Client: The target is a type II toxin-antitoxin system VapC family toxin from Thermomonosporaceae.

Target sequence: MAKQGILLARTLVLDCEGLSKAALNDRIMQLHLMHAARRSTNVVVSAVTLTELLRGGPRDAAIHRVVKRMNVKDLTPELARHAGELLGTQGFTAEASIDAMVAATALAEPRPVVILTSDPKDLRALTEGAPGVSVTSI

Starting minibinder: MEIDDKELEKVAKEILKKHLPNVKDLLGKKENGVYVFDVRNGDVEFVFIIQSDLNVVVYFADEDDPDVEEVFEILKEAYKELIKELKKR

Predicted complex (target, then binder):
Amino acid sequence: MAKQGILLARTLVLDCEGLSKAALNDRIMQLHLMHAARRSTNVVVSAVTLTELLRGGPRDAAIHRVVKRMNVKDLTPELARHAGELLGTQGFTAEASIDAMVAATALAEPRPVVILTSDPKDLRALTEGAPGVSVTSI
Amino acid sequence: MEIDDKELEKVAKEILKKHLPNVKDLLGKKENGVYVFDVRNGDVEFVFIIQSDLNVVVYFADEDDPDVEEVFEILKEAYKELIKELKKR
């Protein structure tokens, strides 16, 4: 059960599921992206999320279309190191490496940050205790 | 928690108007289980999105507006009252 809260989104971070929904024109995701684009909200995707979705085929076109309006963040050695620390601190194994990379990216962005995902459990754990960083289900 | 869409819109609109000091425009619309309120309070514009799980996400038109922090504090108070009111029903 997702926790109830009111969240301010100066930065909106999408994980793999969020970006996939954007590319598929999911109506709720599309509504968030439309309002973010009309306002001063920065929409961020980690470069690692592109690895999860892009395959070099014709279906990539939809992903490229939506990513044009987003800020794709490099996974620097510093962010990678931080992601590993998040895994260790929260007791995750390497299976959560991608989620940890998304979490590290979100933690480095101007706050308040909202992460939009279809599965908020792990990202909430990985960002636990960070002021101004929230995860909500989409 | 399940609530009638028209009742949710009415309750949320009433609570937002109660807390916000200078509402110029307030337009609510339900779309696929998400309720969107476009609001202009004085010169501060924002959208207040109530998701199906009752989480709210707010986007301000100009996050650098000096009034944004004050308005968001008001919205936190309004949100608390909204959740309290919805649990009574």
């Amino acid at each position: 059960m997702a926790k109830q809260g009111i969240l301010l989104a100066r930065t909106l971070v999408l994980d793999c599921e969020g970006l996939s929904k954007a590319a598929l024109n999911d109506r709720i995701m599309q509504l968030h992206l439309m309002h973010a684009a009309r306002r001063s909200t920065n929409v961020v995707v980690s470069a690692v999320t592109l690895t999860e979705l892009l395959r070099g085929g014709p279906r990539d076109a939809a992903i490229h279309r939506v990513v044009k309006r987003m800020n794709v963040k490099d996974l620097t050695p510093e962010l990678a190191r931080h992601a590993g620390e998040l895994l260790g601190t929260q007791g995750f194994t390497a299976e959560a490496s991608i989620d940890a990379m998304v979490a590290a990216t979100a933690l480095a962005e101007p706050r308040p940050v909202v992460i939009l995902t279809s599965d908020p459990k792990d990202l909430r754990a990985l960002t636990e205790g960070a002021p101004g960083v929230s995860v909500t289900s989409i | 928690m399940e609530i009638d869409d028209k009742e949710l819109e009415k309750v949320a609109k009433e609570i937002l108007k109660k807390h916000l000091p200078n509402v110029k425009d307030l337009l609510g619309k339900k779309e696929n289980g998400v309720y969107v309120f476009d609001v202009r309070n004085g010169d501060v514009e924002f959208v207040f999105i109530i998701q199906s799980d009752l989480n709210v996400v707010v986007y301000f038109a100009d996050e650098d507006d000096p009034d944004v922090e004050e308005v968001f504090e008001i919205l936190k108070e309004a949100y608390k009252e909204l959740i309290k009111e919805l649990k009574k029903r």

Consultant: All structures and binding outcomes discussed here are computed predictions, not measurements.

Client: What happens with D38Y+Y59Q in the binder?

Consultant: D38, on strand 2, forms a salt bridge with target R39. Y59, on strand 4, lies against target A9, L12, H35, A36, R39 and T41 and hydrogen-bonds to H32. Predicted binding is far weaker, and no reliable bound arrangement emerges. Losing the charge pair, the ring's packing or both could be responsible. The starting design remains the running best.

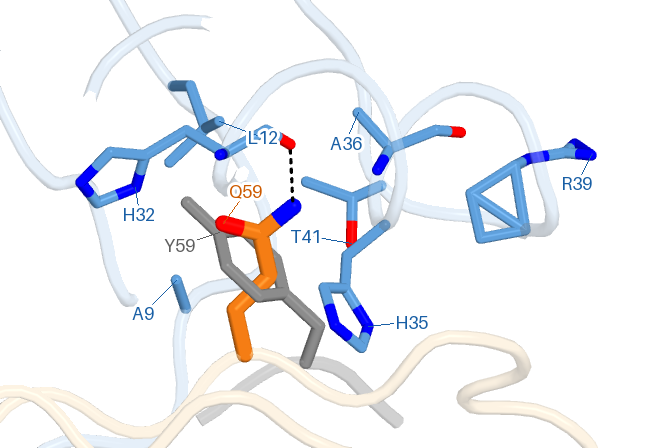
Y59Q among target A9, L12, H32, H35, A36, R39 and T41, with the old side chain gray, the new one orange and target residues blue. Throughout, dashed lines are the polar contacts of just the one model drawn; some don't hold up in repeat predictions, and the text doesn't count them.

Client: And V58Y?

Consultant: V58, on strand 4, touches target I6 and pairs its backbone with L7 and A9. The mutation is predicted to diminish binding sharply, leaving the binder's placement uncertain. Tyrosine is probably too bulky where the two backbones must meet.

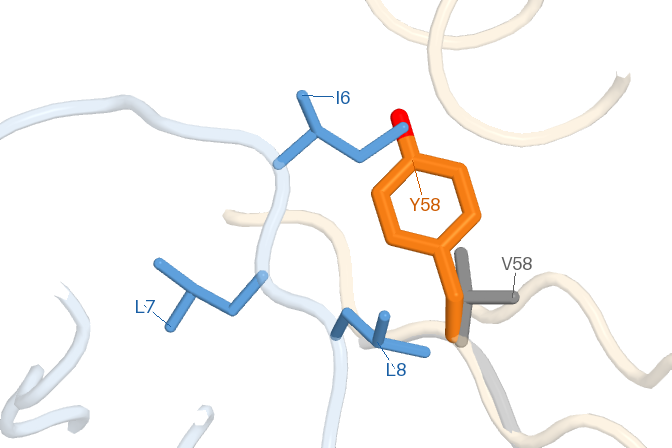
V58Y laid onto the earlier pose, beside target I6, L7 and L8.

Client: What about E31K?

Consultant: E31, on strand 1, rests against target L31. Predicted binding is about the same, so the mutation is not kept. Lysine only grazes that leucine, and binder Q51 loses its hydrogen bond to target T136. Charge seems to matter little here.

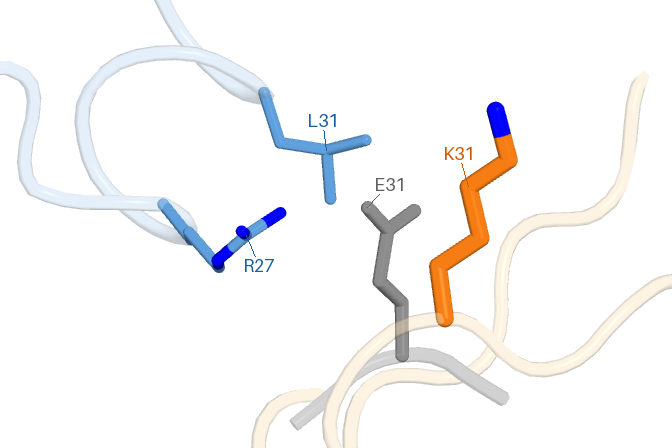
E31K near target R27 and L31.

Client: How does Y59K fare?

Consultant: This replaces the tyrosine nestled against target H35, A36 and their neighbors. Predicted binding is much weaker, with no dependable model of the complex. Burying a positive charge near target R39 is a likely cost.

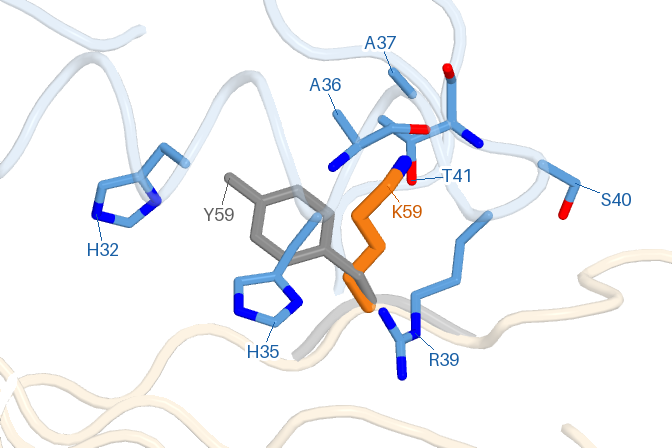
Y59K laid onto the earlier pose, with target H32, H35, A36, R39 and T41.

Client: And Y59M?

Consultant: The same ring goes, along with its hydrogen bond to target H32. This mutation is predicted to boost binding, and the mutant becomes the running best. Methionine keeps contact with target H35, A36, R39 and T41. Binder V58 gains target L8, while binder Q51 and V57 lose their interactions with target H32. A flexible, nonpolar chain may fit this patch more comfortably than a rigid ring, without the burial cost of a polar tip.

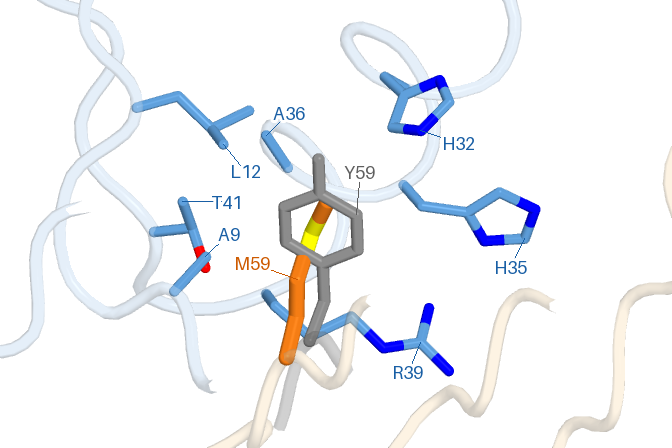
Y59M among target A9, L12, H32, H35, A36, R39 and T41.

Client: With M59 in place, what does D53Q do?

Consultant: D53 sits in a loop, just brushing target Q4 and S137. Predicted binding is far weaker. Glutamine finds no lasting contact, and although binder F48 reaches target I6, interactions with target S137, S40 and T41 disappear elsewhere. The aspartate may shape the turn that positions strand 4.

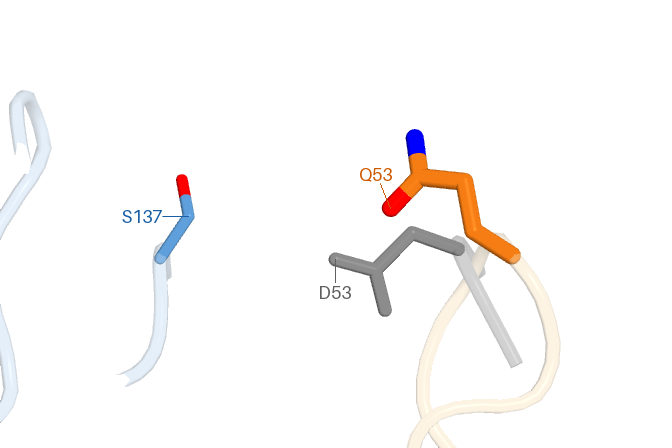
D53Q near target S137.

Client: What about F60Y+F72Y?

Consultant: F60, on strand 4, touches target L8 and bonds through its backbone to S40. F72, on helix 2, covers target I6, L7 and L8. Predicted binding hardly changes, so neither mutation is kept. The binder shifts, however: Y60 occupies the target patch around H35 and A36 and hydrogen-bonds to H32, while Y72 adds bonds to the target backbone at I6 and L8. Lost packing on target L31 may offset these gains.

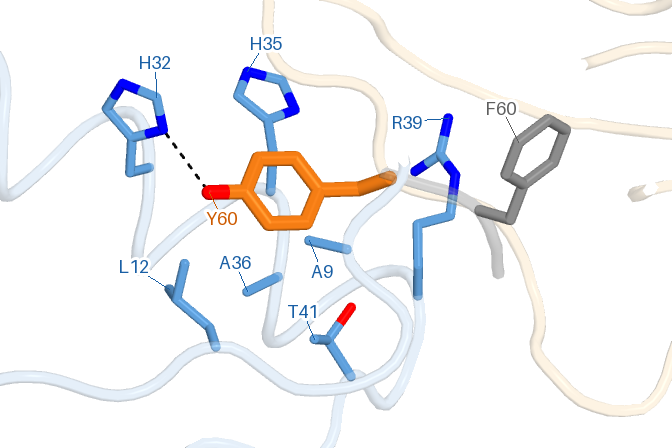
F60Y with the old binder laid onto the new pose, among target A9, L12, H32, H35, A36, R39 and T41.

Client: And L54T+K76I?

Consultant: L54, on strand 4, lightly touches target Q4 and G5, and K76, on helix 2, skims target I6. Together the mutations are predicted to diminish binding greatly. T54 only grazes target G5, and I76 settles against target K3 and I6, but binder I49 loses target L31 and binder M59 loses target R39 and T41. New contacts may come at the expense of central packing, though neither mutation can be singled out.

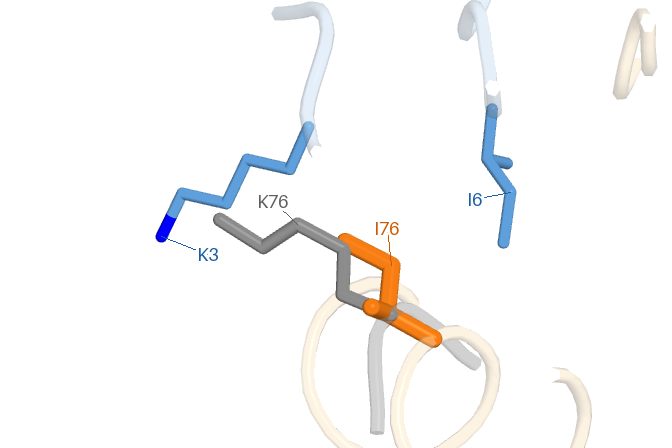
K76I beside target K3 and I6.

Client: What does Y79M do?

Consultant: Y79, on helix 2, lies over target Q4, G5 and I6 and hydrogen-bonds to the G5 backbone. Predicted binding is much weaker, and the binder cannot be placed reliably. Methionine has neither the hydroxyl nor the flat ring, which probably suit the backbone exposed at a glycine.

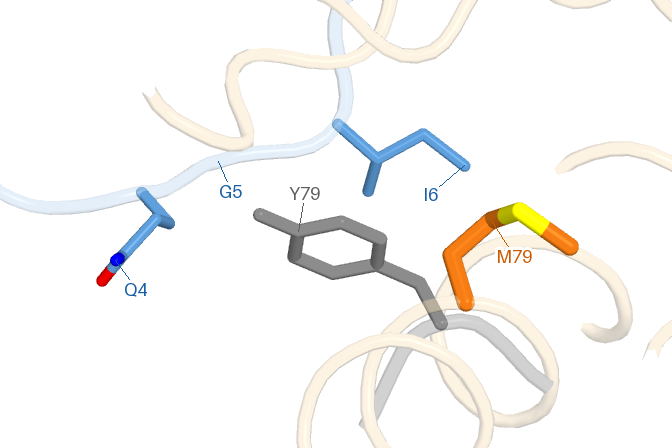
Y79M laid onto the earlier pose, beside target Q4, G5 and I6.

Client: How about N32H?

Consultant: Binder N32, in a loop, leans on target R27. Predicted binding is stronger, and N32H joins Y59M in the running best. The histidine touches the same arginine, while binder F60 loses its backbone bond to target S40, so the contacts do not explain the gain. A ring might offer arginine a better stacking surface.

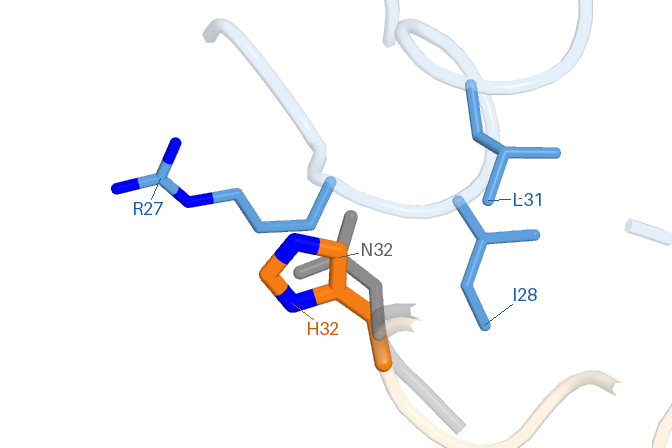
Binder N32H near target R27, I28 and L31.

Client: And N55T+F72W?

Consultant: N55, on strand 4, hydrogen-bonds to the backbone of target G5, and F72 covers target I6, L7 and L8. The pair is predicted to boost binding, and both enter the running best. T55 bonds to the backbone of target K3 and touches L7, W72 covers the same residues as before, and binder Q51 regains its bond to target H32. Threonine favors strands and tryptophan offers more nonpolar surface, so either or both could help.

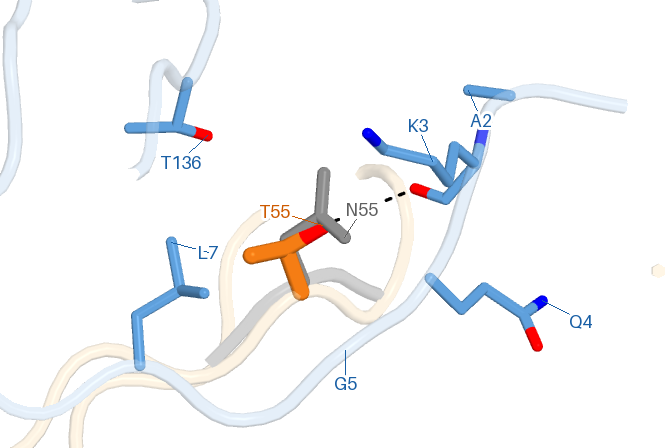
N55T among target K3, Q4, G5, L7 and T136.

Client: What happens with E45K?

Consultant: E45, on strand 3, has no persistent contact with the target. Predicted binding is essentially unchanged, and the running best stands. Lysine makes no such contact either, which probably explains why the reversed charge is tolerated.

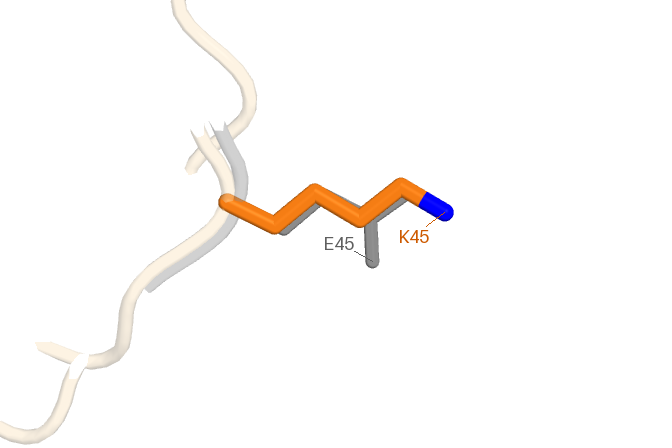
E45K, with no target residue close enough to be drawn.

Client: And F60M?

Consultant: In the running best, F60 touches target L8 and again has backbone bonds to S40. Predicted binding stays about level, so phenylalanine is retained. Methionine keeps the L8 contact but not the S40 bonds. Some packing is lost elsewhere, perhaps balanced by new salt bridges from binder D38 to target R38 and binder D62 to target R10.

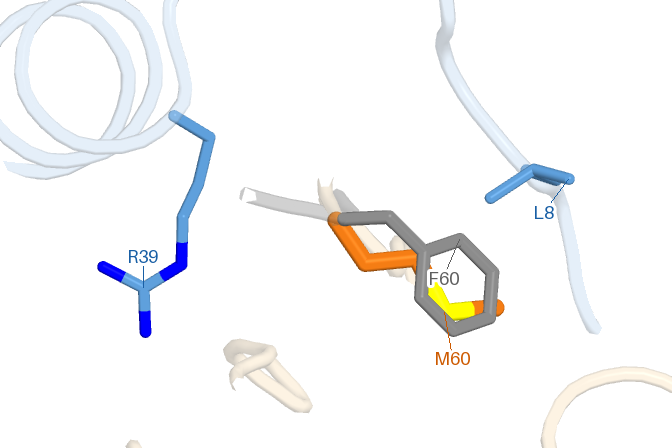
F60M beside target L8 and R39.

Client: What about F60P?

Consultant: The same contacts with target L8 and S40 are at stake. This mutation is predicted to diminish binding severely. Proline still touches L8 and lacks the S40 bonds, but so does methionine, so that loss alone is no explanation. More likely, proline's constrained backbone distorts the end of strand 4, and no new salt bridges compensate.

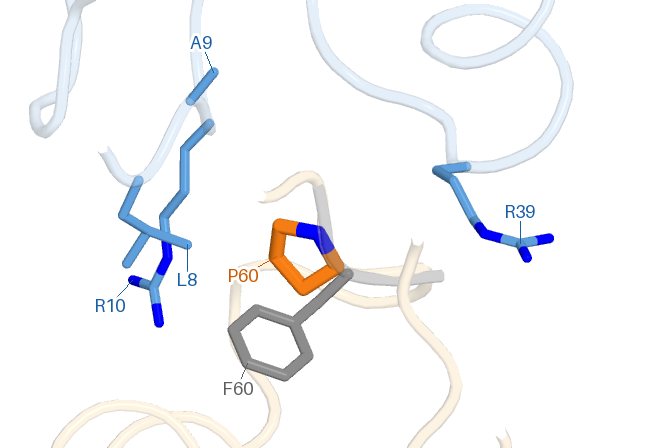
F60P near target L8, A9, R10 and R39.

Client: How does K76Y fare?

Consultant: K76 has only a glancing contact with target I6. Predicted binding is weaker. Yet tyrosine lies against target K3 and I6, and binder W72 and E73 also engage K3, while binder V47 loses target R39. As with the mutant carrying K76I, extra contact at this edge may disturb the fit elsewhere.

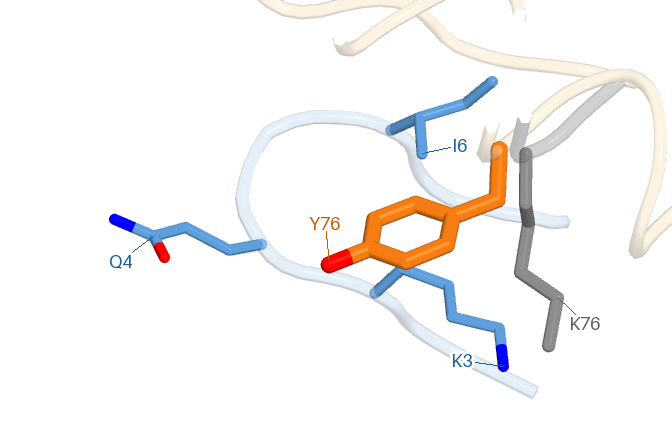
K76Y beside target K3, Q4 and I6.

Client: And Q51V?

Consultant: Q51, on strand 3, hydrogen-bonds to target H32 and T136. The mutation is predicted to diminish binding. Valine scarcely reaches that histidine, and binder I49 loses contact with it too. The site seems to need glutamine's length and polar tip.

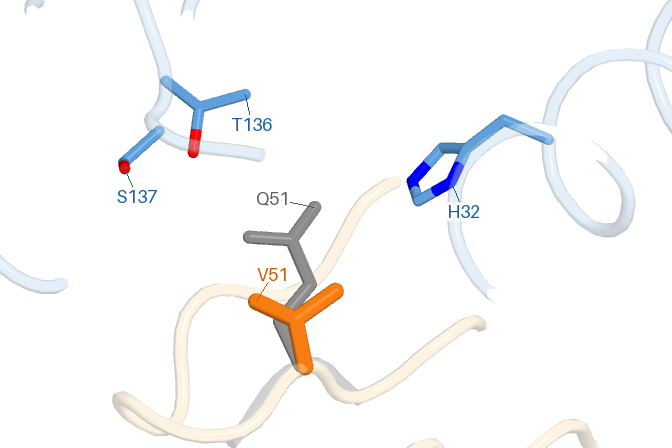
Q51V near target H32, T136 and S137.

Client: What does E31V+M59Y do?

Consultant: E31 rests on target L31, and M59 fits against target H32, H35, A36, R39 and T41. This mutant's predicted binding is weaker. V31 holds no stable contact, and Y59 recovers target A9, L12 and the H32 hydrogen bond, while binder I49 loses target L31. That agrees with the earlier preference for methionine, although E31V may contribute.

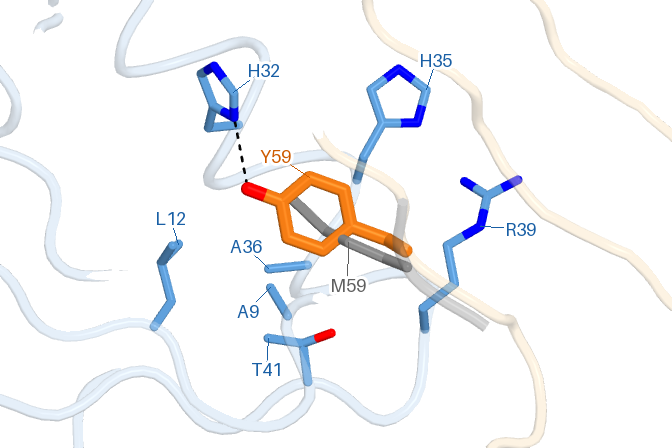
M59Y among target A9, L12, H32, H35, A36, R39 and T41.

Client: And I49V+K76R?

Consultant: I49, on strand 3, presses against target L31, H32 and H35, while K76 skims target I6. Predicted binding is far weaker. V49 only brushes target L31 and H32, and R76 stays as marginal as the lysine. Shortening isoleucine plausibly leaves a gap against the target helix, but the two mutations' effects cannot be separated.

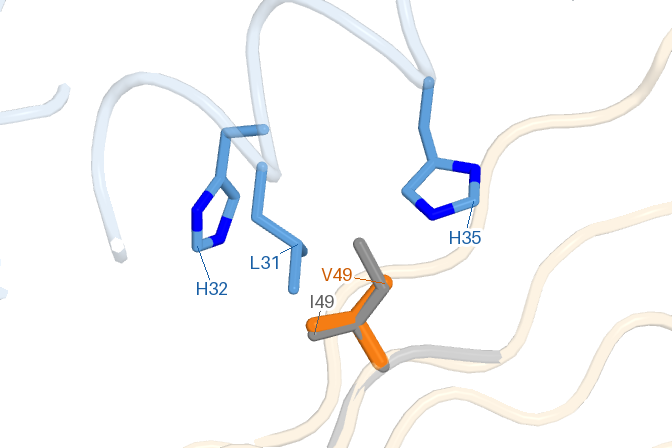
I49V beside target L31, H32 and H35.

Client: Which design comes out best overall?

Consultant: The one carrying N32H+N55T+Y59M+F72W. Its predicted binding is far stronger than the starting design's, and its interface is modelled with confidence.

Final sequence: MEIDDKELEKVAKEILKKHLPNVKDLLGKKEHGVYVFDVRNGDVEFVFIIQSDLTVVVMFADEDDPDVEEVWEILKEAYKELIKELKKR

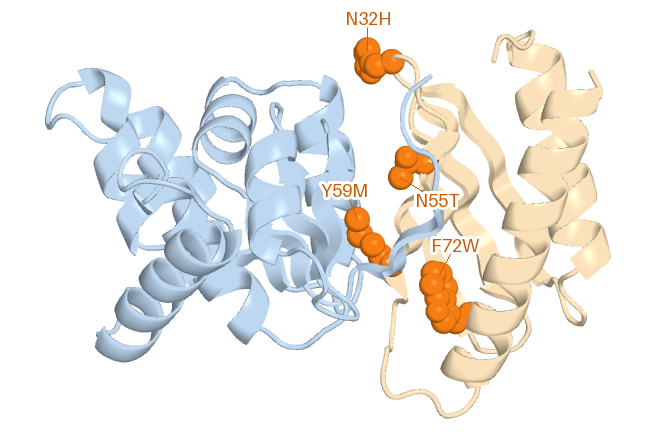
The whole final complex, with the target pale blue, the binder pale orange and side chains that differ from the start as orange spheres.

Client: So what does this target want from a binder?

Consultant: The predictions favor a binder that pairs with the target's strand and covers the neighboring helix. Binder V56 and V58 pair their backbones with target G5, L7 and A9, with compact valine preferred over tyrosine at 58. Aromatic side chains at binder 72 and 79 cover that strand, Y79 adding a hydrogen bond, and T55 and W72 are favored as a pair.

Against the target helix, they favor nonpolar binder residues: V34, V36, V47, I49 and a flexible M59. Around these sit histidine at binder 32 against target R27, glutamine at 51 bonding to target H32 and T136, and aspartate at 38 pairing with target R39.

They disfavor lysine at binder 59, proline at 60, methionine at 79, valine at 51, glutamine in place of loop residue D53, tyrosine at 76 and probably a shorter side chain at 49. Charge reversals at 31 and 45 make little difference. Above all, the predictions favor preserving the fit along strand and helix over simply adding contacts.